Side-chain edits to a minibinder against a RES domain-containing protein

The binder covers a mixed surface on its target, a RES domain-containing protein from Gemmatimonadota. Short helices, loops and strands present exposed leucine, isoleucine and tyrosine side chains, interspersed with arginines and acidic residues. The binder is a helical protein of 81 residues. All structures and binding outcomes here are computed predictions, and none has been checked by experiment.

Target sequence: MRVWRLATSLHPPLTGEGAALRGGRWNSIGLSVVYASTHLSLALVELLVHLDSLDLPRNLVACAVEFPNASLEKLEPNDLPGGWRDDLRVTRAIGDEWIESERSLALAVPSVIVPQEANVLLNPAHVRFAQVQVLSQESFQLDPRLLANPTPD

Starting binder sequence: MSRAERAMIYAERMIKRLREEAAKVDLPPEARELLEKQFQKILNIEEIDDLAEQFKQLRRIASRYGLQDALAILFIDSIPQ

Co-folded model of the target and the binder:
Amino acid sequence: MRVWRLATSLHPPLTGEGAALRGGRWNSIGLSVVYASTHLSLALVELLVHLDSLDLPRNLVACAVEFPNASLEKLEPNDLPGGWRDDLRVTRAIGDEWIESERSLALAVPSVIVPQEANVLLNPAHVRFAQVQVLSQESFQLDPRLLANPTPD
Amino acid sequence: MSRAERAMIYAERMIKRLREEAAKVDLPPEARELLEKQFQKILNIEEIDDLAEQFKQLRRIASRYGLQDALAILFIDSIPQ
């Protein structure tokens, strides 16, 4: 299966250290996990909704990441508690349990932003993580029109 | 181990590393005071779900004083989704 991650060329793309430092929708601070998306355009939209002007991404690369299809566990929206979209404690508890259990290499989770598509979590601690491959890392230019407060004319 | 205990062990380890890195640079006294005040807020946090915001405040202080290279660990890939 091929998934996409927008990352910085300044740091290895598959460590999951950014998620450990900052927390995410599906992980608490202190747990390493790699976030990817089924489409590069989804990865871009996910980036844009979390941008902070003090933390603008630099040296962006588009990473194509591949792992065996059989290694993907799926979490469907119907498997989630009601209200999960609005409560990070719910999704973090689910993600933390999945990370700690090491029961699968990859977990497809619903995207809150594009519900028809999925984000994919990869567990760096999983025994089969060596099967995850970066197929390409290409410079990605963020179009300045995508920034929340572009420079006025 | 609880989620809170794990998060605090991680936060304590990170603050130790940040103190070590900050000690290697010559900073204005006001910058050192702001960093140490924020370190103490993190170490004394009452609700672990507030940790992410408190680390964000550390990044803001570091950015204000041009410490992105010295405290590079704070600026590791910032894009969990």
């Amino acid at each position: 299966m091929r998934v996409w991650r927008l990352a910085t060329s300044l740091h290895p793309p598959l460590t999951g250290e950014g998620a450990a430092l900052r927390g995410g929708r599906w992980n608490s601070i202190g747990l390493s996990v790699v976030y990817a998306s089924t489409h590069l355009s989804l990865a871009l939209v996910e980036l844009l909704v979390h941008l902070d002007s003090l933390d603008l991404p630099r040296n962006l690369v588009a990473c194509a990441v591949e792992f065996p299809n059989a290694s993907l566990e799926k979490l469907e929206p119907n498997d989630l508690p009601g209200g999960w979209r609005d409560d990070l404690r719910v999704t973090r508890a689910i993600g933390d349990e999945w990370i700690e259990s090491e029961r699968s290499l990859a977990l497809a989770v619903p995207s809150v932003i594009v519900p028809q598509e999925a984000n994919v979590l990869l567990n760096p601690a999983h025994v089969r993580f060596a099967q995850v491959q970066v197929l390409s890392q290409e410079s990605f230019q963020l179009d300045p029109r995508l920034l929340a407060n572009p420079t006025p004319d | 181990m609880s989620r809170a205990e794990r998060a605090m062990i991680y936060a304590e380890r990170m603050i130790k590393r940040l103190r070590e890195e900050a000690a290697k640079v010559d900073l204005p006294p006001e910058a050192r005071e702001l960093l140490e005040k924020q370190f103490q807020k993190i170490l004394n946090i009452e609700e672990i779900d507030d940790l992410a915001e408190q680390f964000k405040q550390l990044r803001r202080i570091a950015s204000r004083y041009g410490l992105q290279d010295a405290l590079a660990i704070l600026f590791i890939d910032s894009i969990p989704q």

In the starting model, binder Y10, M14, L51 and F55 gather around target L21 and I29. Binder R3 and R6 in helix 1 pair with target D96 and E100, while basic residues in helix 3 pair with target D52 and D55. Helix 4 and the C-terminal tail run past target R22 towards Y35 and E46. Each step edits the current lead, initially this design, and is compared with it. Edits are carried forward only when the variant ranks higher.

Step 1 makes the edit F75R in helix 4, and predicted binding stays about level. The phenylalanine only grazes target L21, R22 and D55. The arginine hydrogen-bonds to the backbone of target D55 and L56 and lies against P57. The pose also shifts, with binder R3 gaining contacts and R6, Y10 and R59 losing some, so gains and losses may cancel.

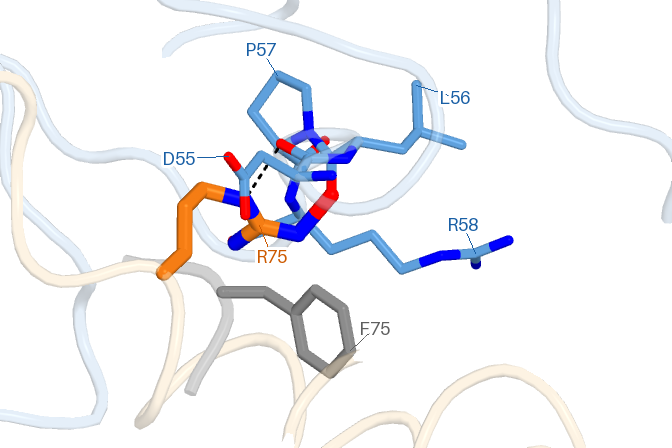
F75R near target D55, L56, P57 and R58, with the old binder laid onto the new pose, the old side chain gray, the new one orange and target residues blue. Dashes in these pictures mark polar contacts in a single prediction; only those that persist from model to model count as bonds in the text.

Step 2 introduces A7N in helix 1, and the variant ranks lower. The alanine makes only marginal contact with target I29, and the asparagine is just as loosely associated with S28 and I29. The contacts do not explain the drop, although asparagine generally supports a helix less well than alanine.

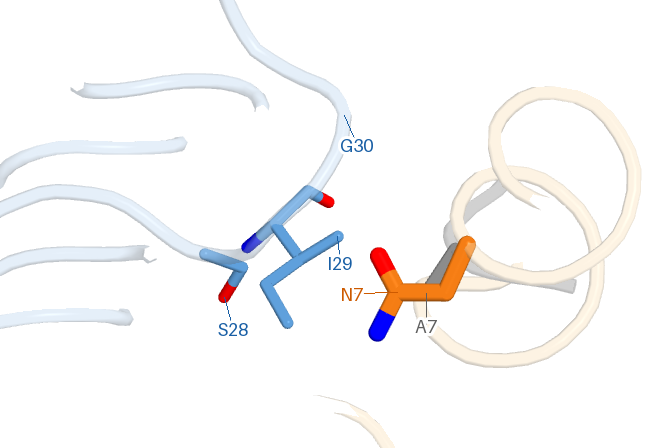
A7N beside target S28, I29 and G30.

Step 3 combines R3L and R6Y in helix 1, with little change in predicted affinity. The arginines' salt bridges to target D96 and E100 disappear, as does the hydrogen bond to S28. Instead, the leucine rests on target G30 and L31 and the tyrosine on G30. In the shifted pose, binder R13 pairs with target E17, while binder R59 loses target D55. The helix 1 salt bridges therefore appear replaceable when other contacts form.

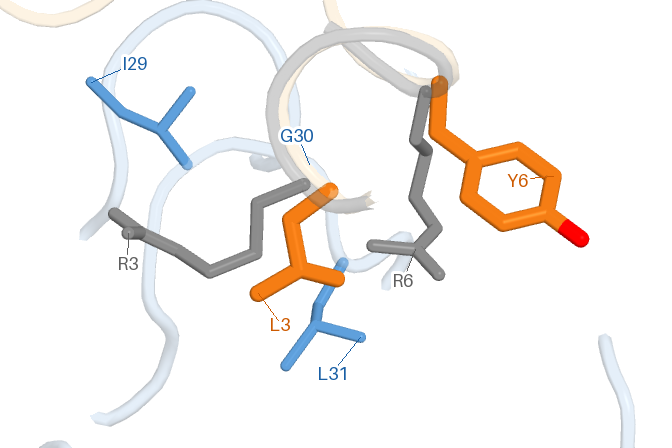
R3L and R6Y near target I29, G30 and L31, with the old binder laid onto the new pose.

With K56R in helix 3, step 4 leaves computed binding essentially where it was. Lysine and arginine each form a salt bridge with target D52, which suggests that either positive group serves. The starting design remains the current lead.

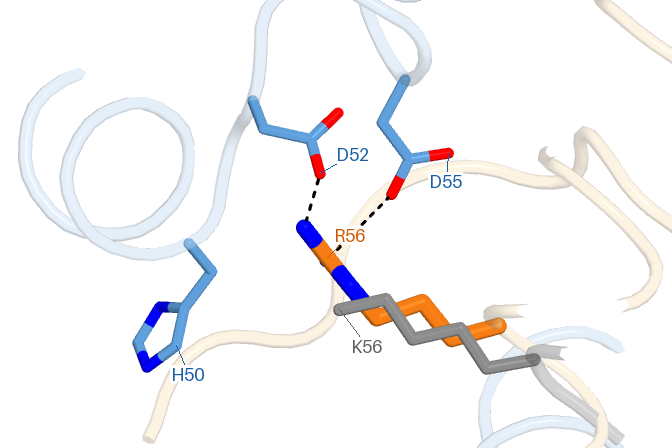
K56R with target H50, D52 and D55.

Step 5 places A72D in helix 4 and is predicted to boost binding. The alanine has no persistent partner. The aspartate sits against target P57 and N59 and hydrogen-bonds to the backbone of R58 and N59, as well as to the N59 side chain. A short carboxylate is well suited to accepting bonds from a loop's exposed backbone NH groups, and probably anchors helix 4 here.

The pose shifts too. Binder Y10 gains a hydrogen bond to target S32 and binder R13 a salt bridge to target E17, while binder R6 lets go of target L31 and E100. This variant becomes the current lead.

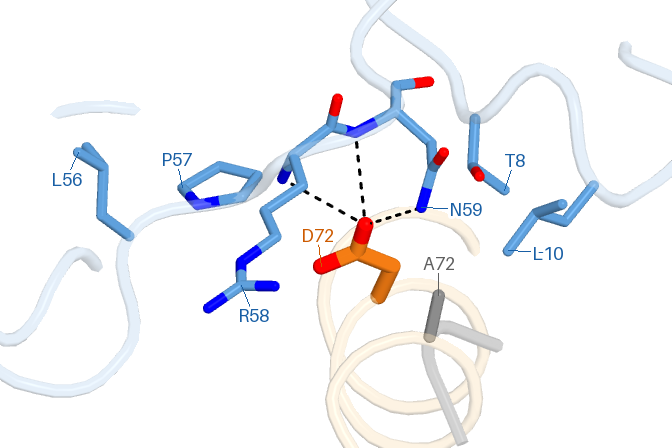
A72D with target T8, L10 and L56 to N59, the old binder laid onto the new pose.

In step 6, the edit is R6E in helix 1, and predicted affinity falls. The arginine now only skims target G30, L31 and E100, and the glutamate skims G30 alone. Farther away, binder S78 loses a hydrogen bond to target R22. The direct contacts explain little, but negative charge may be unwelcome in the neighbourhood of target E100.

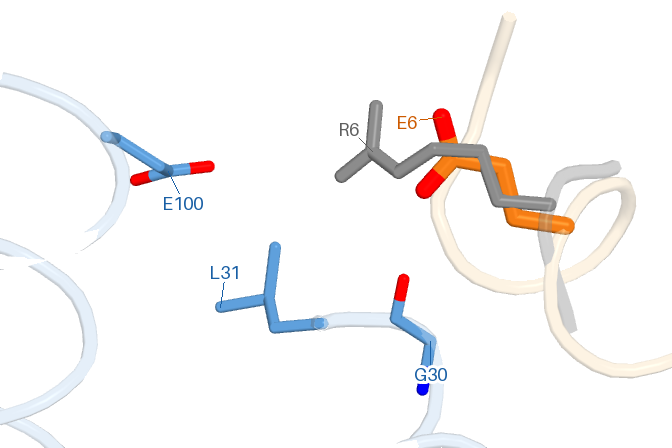
R6E near target G30, L31 and E100.

Step 7 pairs A11K in helix 1 with D69E in helix 4, and the modelled interface deteriorates sharply. Position 11 remains at the fringe of target L21 with either residue. At position 69, the glutamate keeps the aspartate's contact with target L10 but loses its hydrogen bond to N59. Binder I48 gains contact with target I29. The longer acid may fit the loop poorly, or the lysine may crowd a site suited to alanine; the two effects cannot be separated.

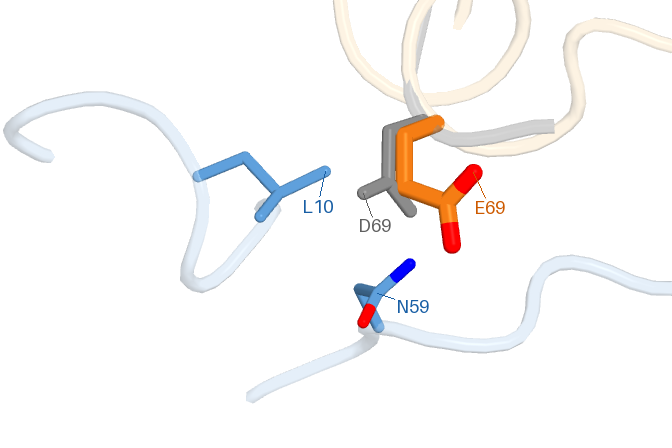
D69E beside target L10 and N59.

Step 8 makes F75L and S78N in helix 4, and the variant ranks about even with the current lead. In the lead's pose, F75 lies against target L47, H50 and L51, whereas leucine reaches only L51. The asparagine stays on target R22 but gives up the serine's hydrogen bond to it and its contact with G18. Binder R3 gains contact with target D96. The lost interactions seem to be dispensable in this combination.

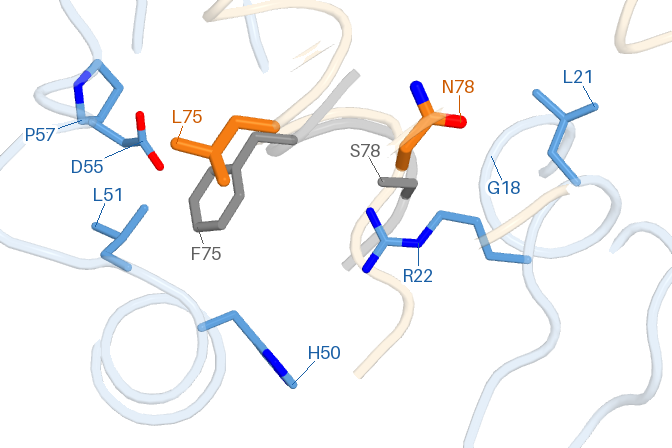
F75L and S78N among target G18, L21, R22, H50, L51, D55 and P57.

Step 9 introduces S63K in helix 3, and computed binding goes down. The serine scarcely reaches target D55, while the lysine forms a salt bridge with it and a hydrogen bond to the L54 backbone. New contacts also appear elsewhere, including salt bridges from binder R17 and D69. However, binder Q68 and D72 lose interactions with target R58, and binder R17 loses its bond to the target L10 backbone. Disturbing the hold on these loops may cost more than the added charge pairs return.

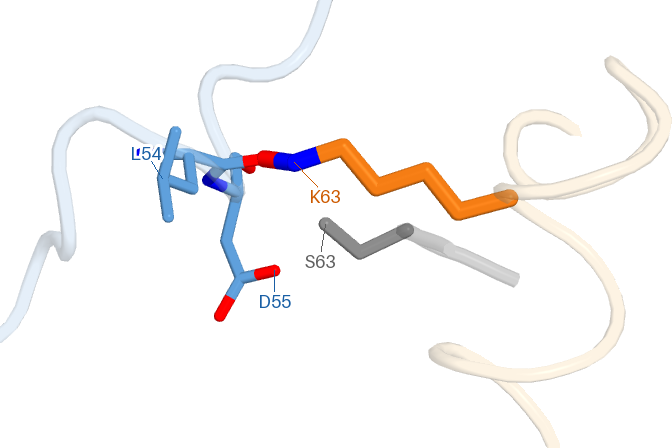
S63K next to target L54 and D55.

At the C-terminus, step 10 makes Q81F, and predicted affinity rises. The glutamine lies against target Y35 and E46. The phenylalanine keeps both, extends to A36 and N119, and hydrogen-bonds through its backbone to R25. The broad ring plausibly covers this patch more fully than a flexible amide does and helps settle the tail. Q81F joins A72D in the current lead.

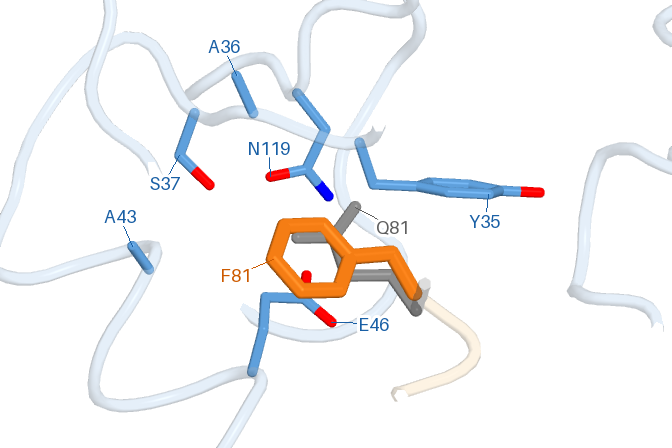
Q81F among target Y35, A36, S37, A43, E46 and N119.

Step 11 combines R59E in helix 3 with I73M in helix 4, and the modelled interface improves. The arginine, which began close to the like-charged target R22, by now has only a glancing contact with D55. The glutamate forms a salt bridge with R22, although it also comes near the acidic D52. The methionine retains the isoleucine's contact with target L10 and adds H11.

Around them, binder F55 gains contact with target R22, binder L51 with target I29, and binder R17 with target H11, though R17 loses its bond to the L10 backbone. Better charge matching and a longer, flexible hydrophobic side chain are both credible causes, but neither is tested alone. Both edits are carried forward.

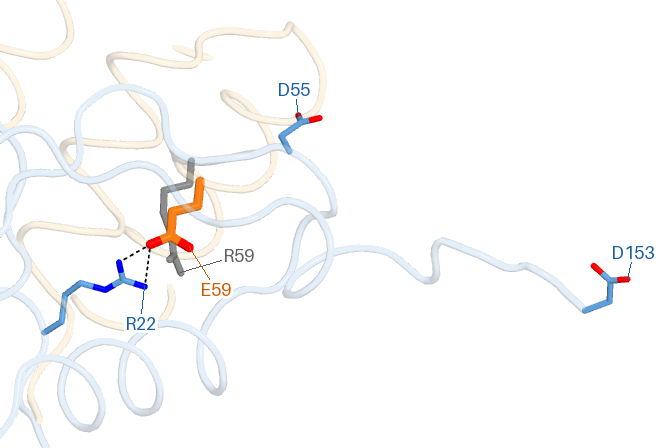
R59E with target R22, D55 and D153.

Step 12 makes R6K in helix 1, and predicted binding holds roughly steady. The arginine brushes target G30 and L31, and the lysine only G30. Together with the earlier tyrosine and glutamate variants, this suggests a peripheral position that accepts several side chains but disfavors an acid.

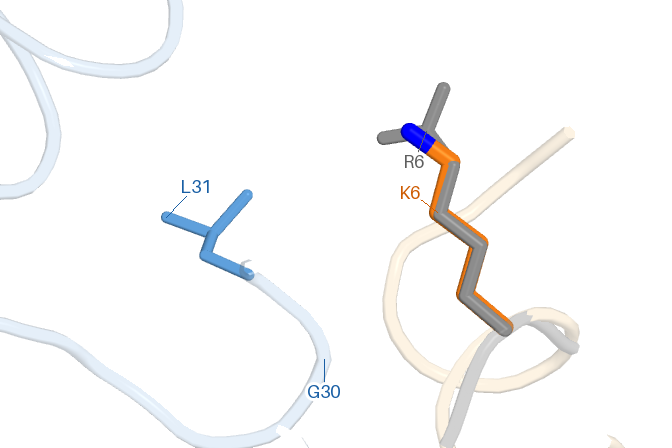
R6K near target G30 and L31.

In step 13, R3E in helix 1 is predicted to diminish binding. In the current lead, the arginine rests on target L31 and forms salt bridges with D96 and E100. The glutamate loses these interactions and brings its own negative charge close to E100. Since a leucine was tolerated here in step 3, albeit with R6Y and in an earlier design, repulsion may matter as much as the missing bridges.

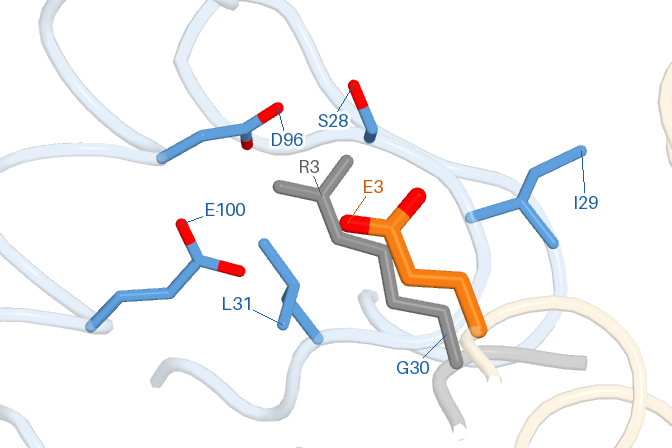
R3E with target S28 to L31, D96 and E100.

Step 14 introduces A52L in helix 3, and the variant ranks lower. Both residues lie against target R22, so the larger side chain finds no new partner. The only other change is that binder E59 no longer sits close to target D52. These contacts leave the decline unexplained, though the space beside R22 may simply suit a small residue.

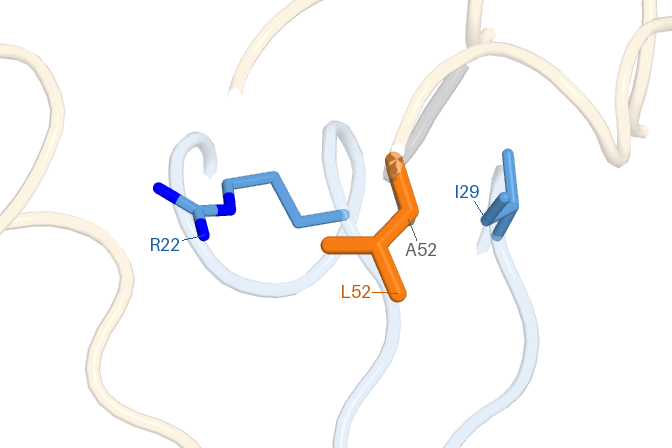
A52L beside target R22 and I29.

Step 15 makes R3K in helix 1, with no appreciable change in computed binding. The lysine preserves the contact with target L31 and the salt bridge to D96, but not the one to E100. Binder R6 meanwhile settles against target G30. Unlike glutamate, lysine still complements this acidic patch, which is apparently enough.

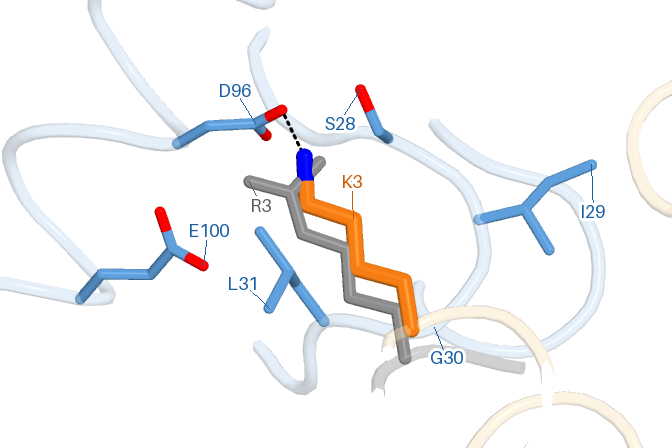
R3K with target S28 to L31, D96 and E100.

Step 16 pairs Y10W in helix 1 with F81H in the tail, and predicted affinity falls. Tryptophan keeps the tyrosine's contacts with target E17 and A20, but lacks its hydroxyl and loses the hydrogen bond to S32. Histidine touches target Y35, E46 and N119, whereas the phenylalanine in the current lead's model holds only E46. Binder R3 also exchanges its salt bridges to target D96 and E100 for a bond to the I29 backbone. A weaker hold by helix 1 is one possible cause, but the more polar tail could also contribute.

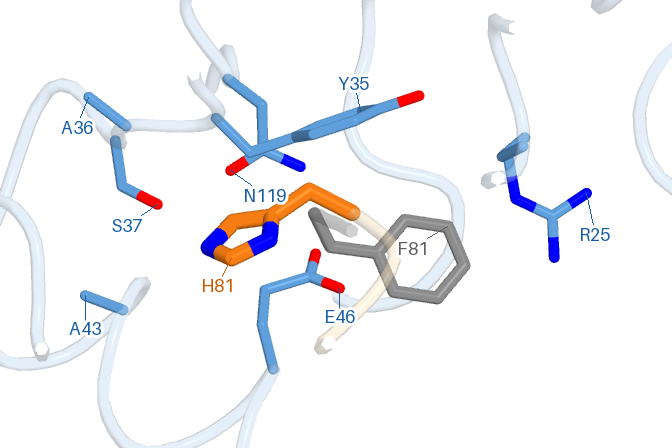
F81H among target R25, Y35, A36, S37, A43, E46 and N119.

Step 17 combines F55E in helix 3 with L74E in helix 4, and computed binding goes down steeply. In the current lead, F55 covers target L21 and R22, and the backbone of L74 hydrogen-bonds to R22. The variant cannot be placed reliably on the target, so its contacts are unknown. Replacing these hydrophobic side chains with charges may disrupt the interface, the binder's own core, or both. Having an arginine nearby is evidently not enough to make the pair of acids favorable.

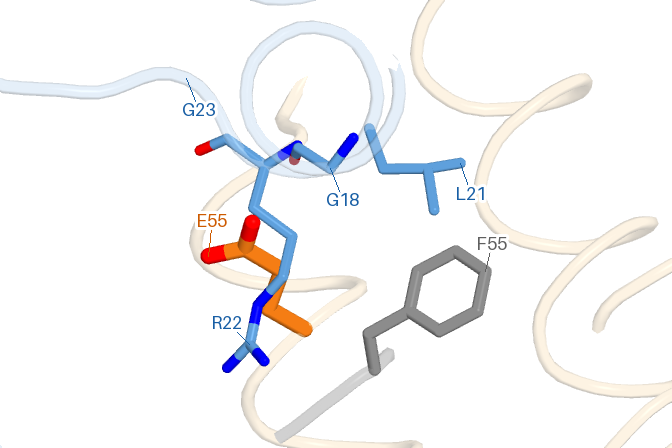
F55E near target G18, L21, R22 and G23, with the variant laid onto the earlier design's pose.

Step 18 makes I79V in the tail, and the ranking is practically unchanged. Valine keeps the isoleucine's contacts with target L47 and H50, so the shorter branched side chain seems sufficient. Binder R17 loses contact with target H11 and binder P80 with target G24, at no evident cost. The edit is not retained.

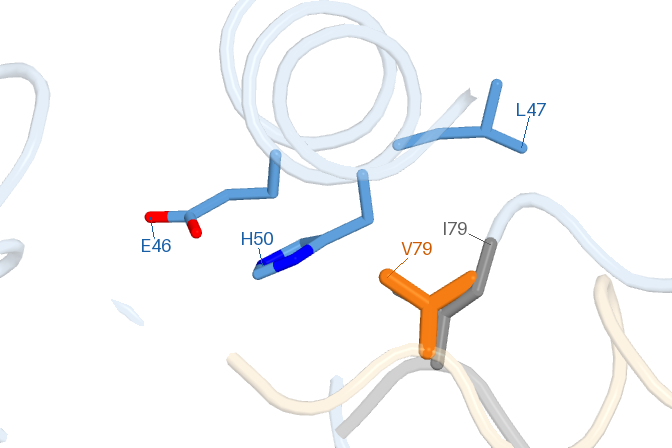
I79V beside target E46, L47 and H50.

The best design overall is the lead established in step 11, carrying R59E, A72D, I73M and Q81F. It ranks far higher than the starting design, and its interface is predicted with confidence.

Final binder sequence: MSRAERAMIYAERMIKRLREEAAKVDLPPEARELLEKQFQKILNIEEIDDLAEQFKQLERIASRYGLQDALDMLFIDSIPF

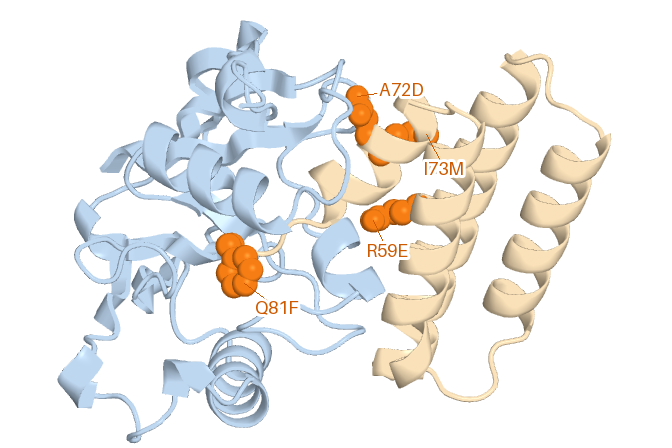
The whole final complex, with the target pale blue, the binder pale orange and side chains that differ from the start as orange spheres.

The predictions favor a binder that combines hydrophobic coverage with well-placed polar anchors. The best-isolated gains come from an aspartate at binder position 72, bonding to the target loop at R58 and N59, and a phenylalanine at 81, near target E46. Glutamate at 59 facing target R22 and methionine at 73 against target L10 and H11 are favored as a pair. Binder M14, L51 and F55 supply hydrophobic cover for target L21 and I29, and a branched hydrophobic residue at 79 suits target L47 and H50. Binder Y10, D69 and L74 are worth preserving, although each was changed only alongside another edit. Arginine or lysine fits position 3, opposite target D96 and E100, while positions 6, 75 and 78 allow some variation.

The predictions disfavor acids at binder positions 3 and 6, glutamates together at 55 and 74, and the larger residues tried at 7, 52 and 63. The combinations A11K with D69E and Y10W with F81H are also best avoided. An added salt bridge is not by itself expected to improve binding, particularly if it loosens the hold of helix 4 on the target loop around R58.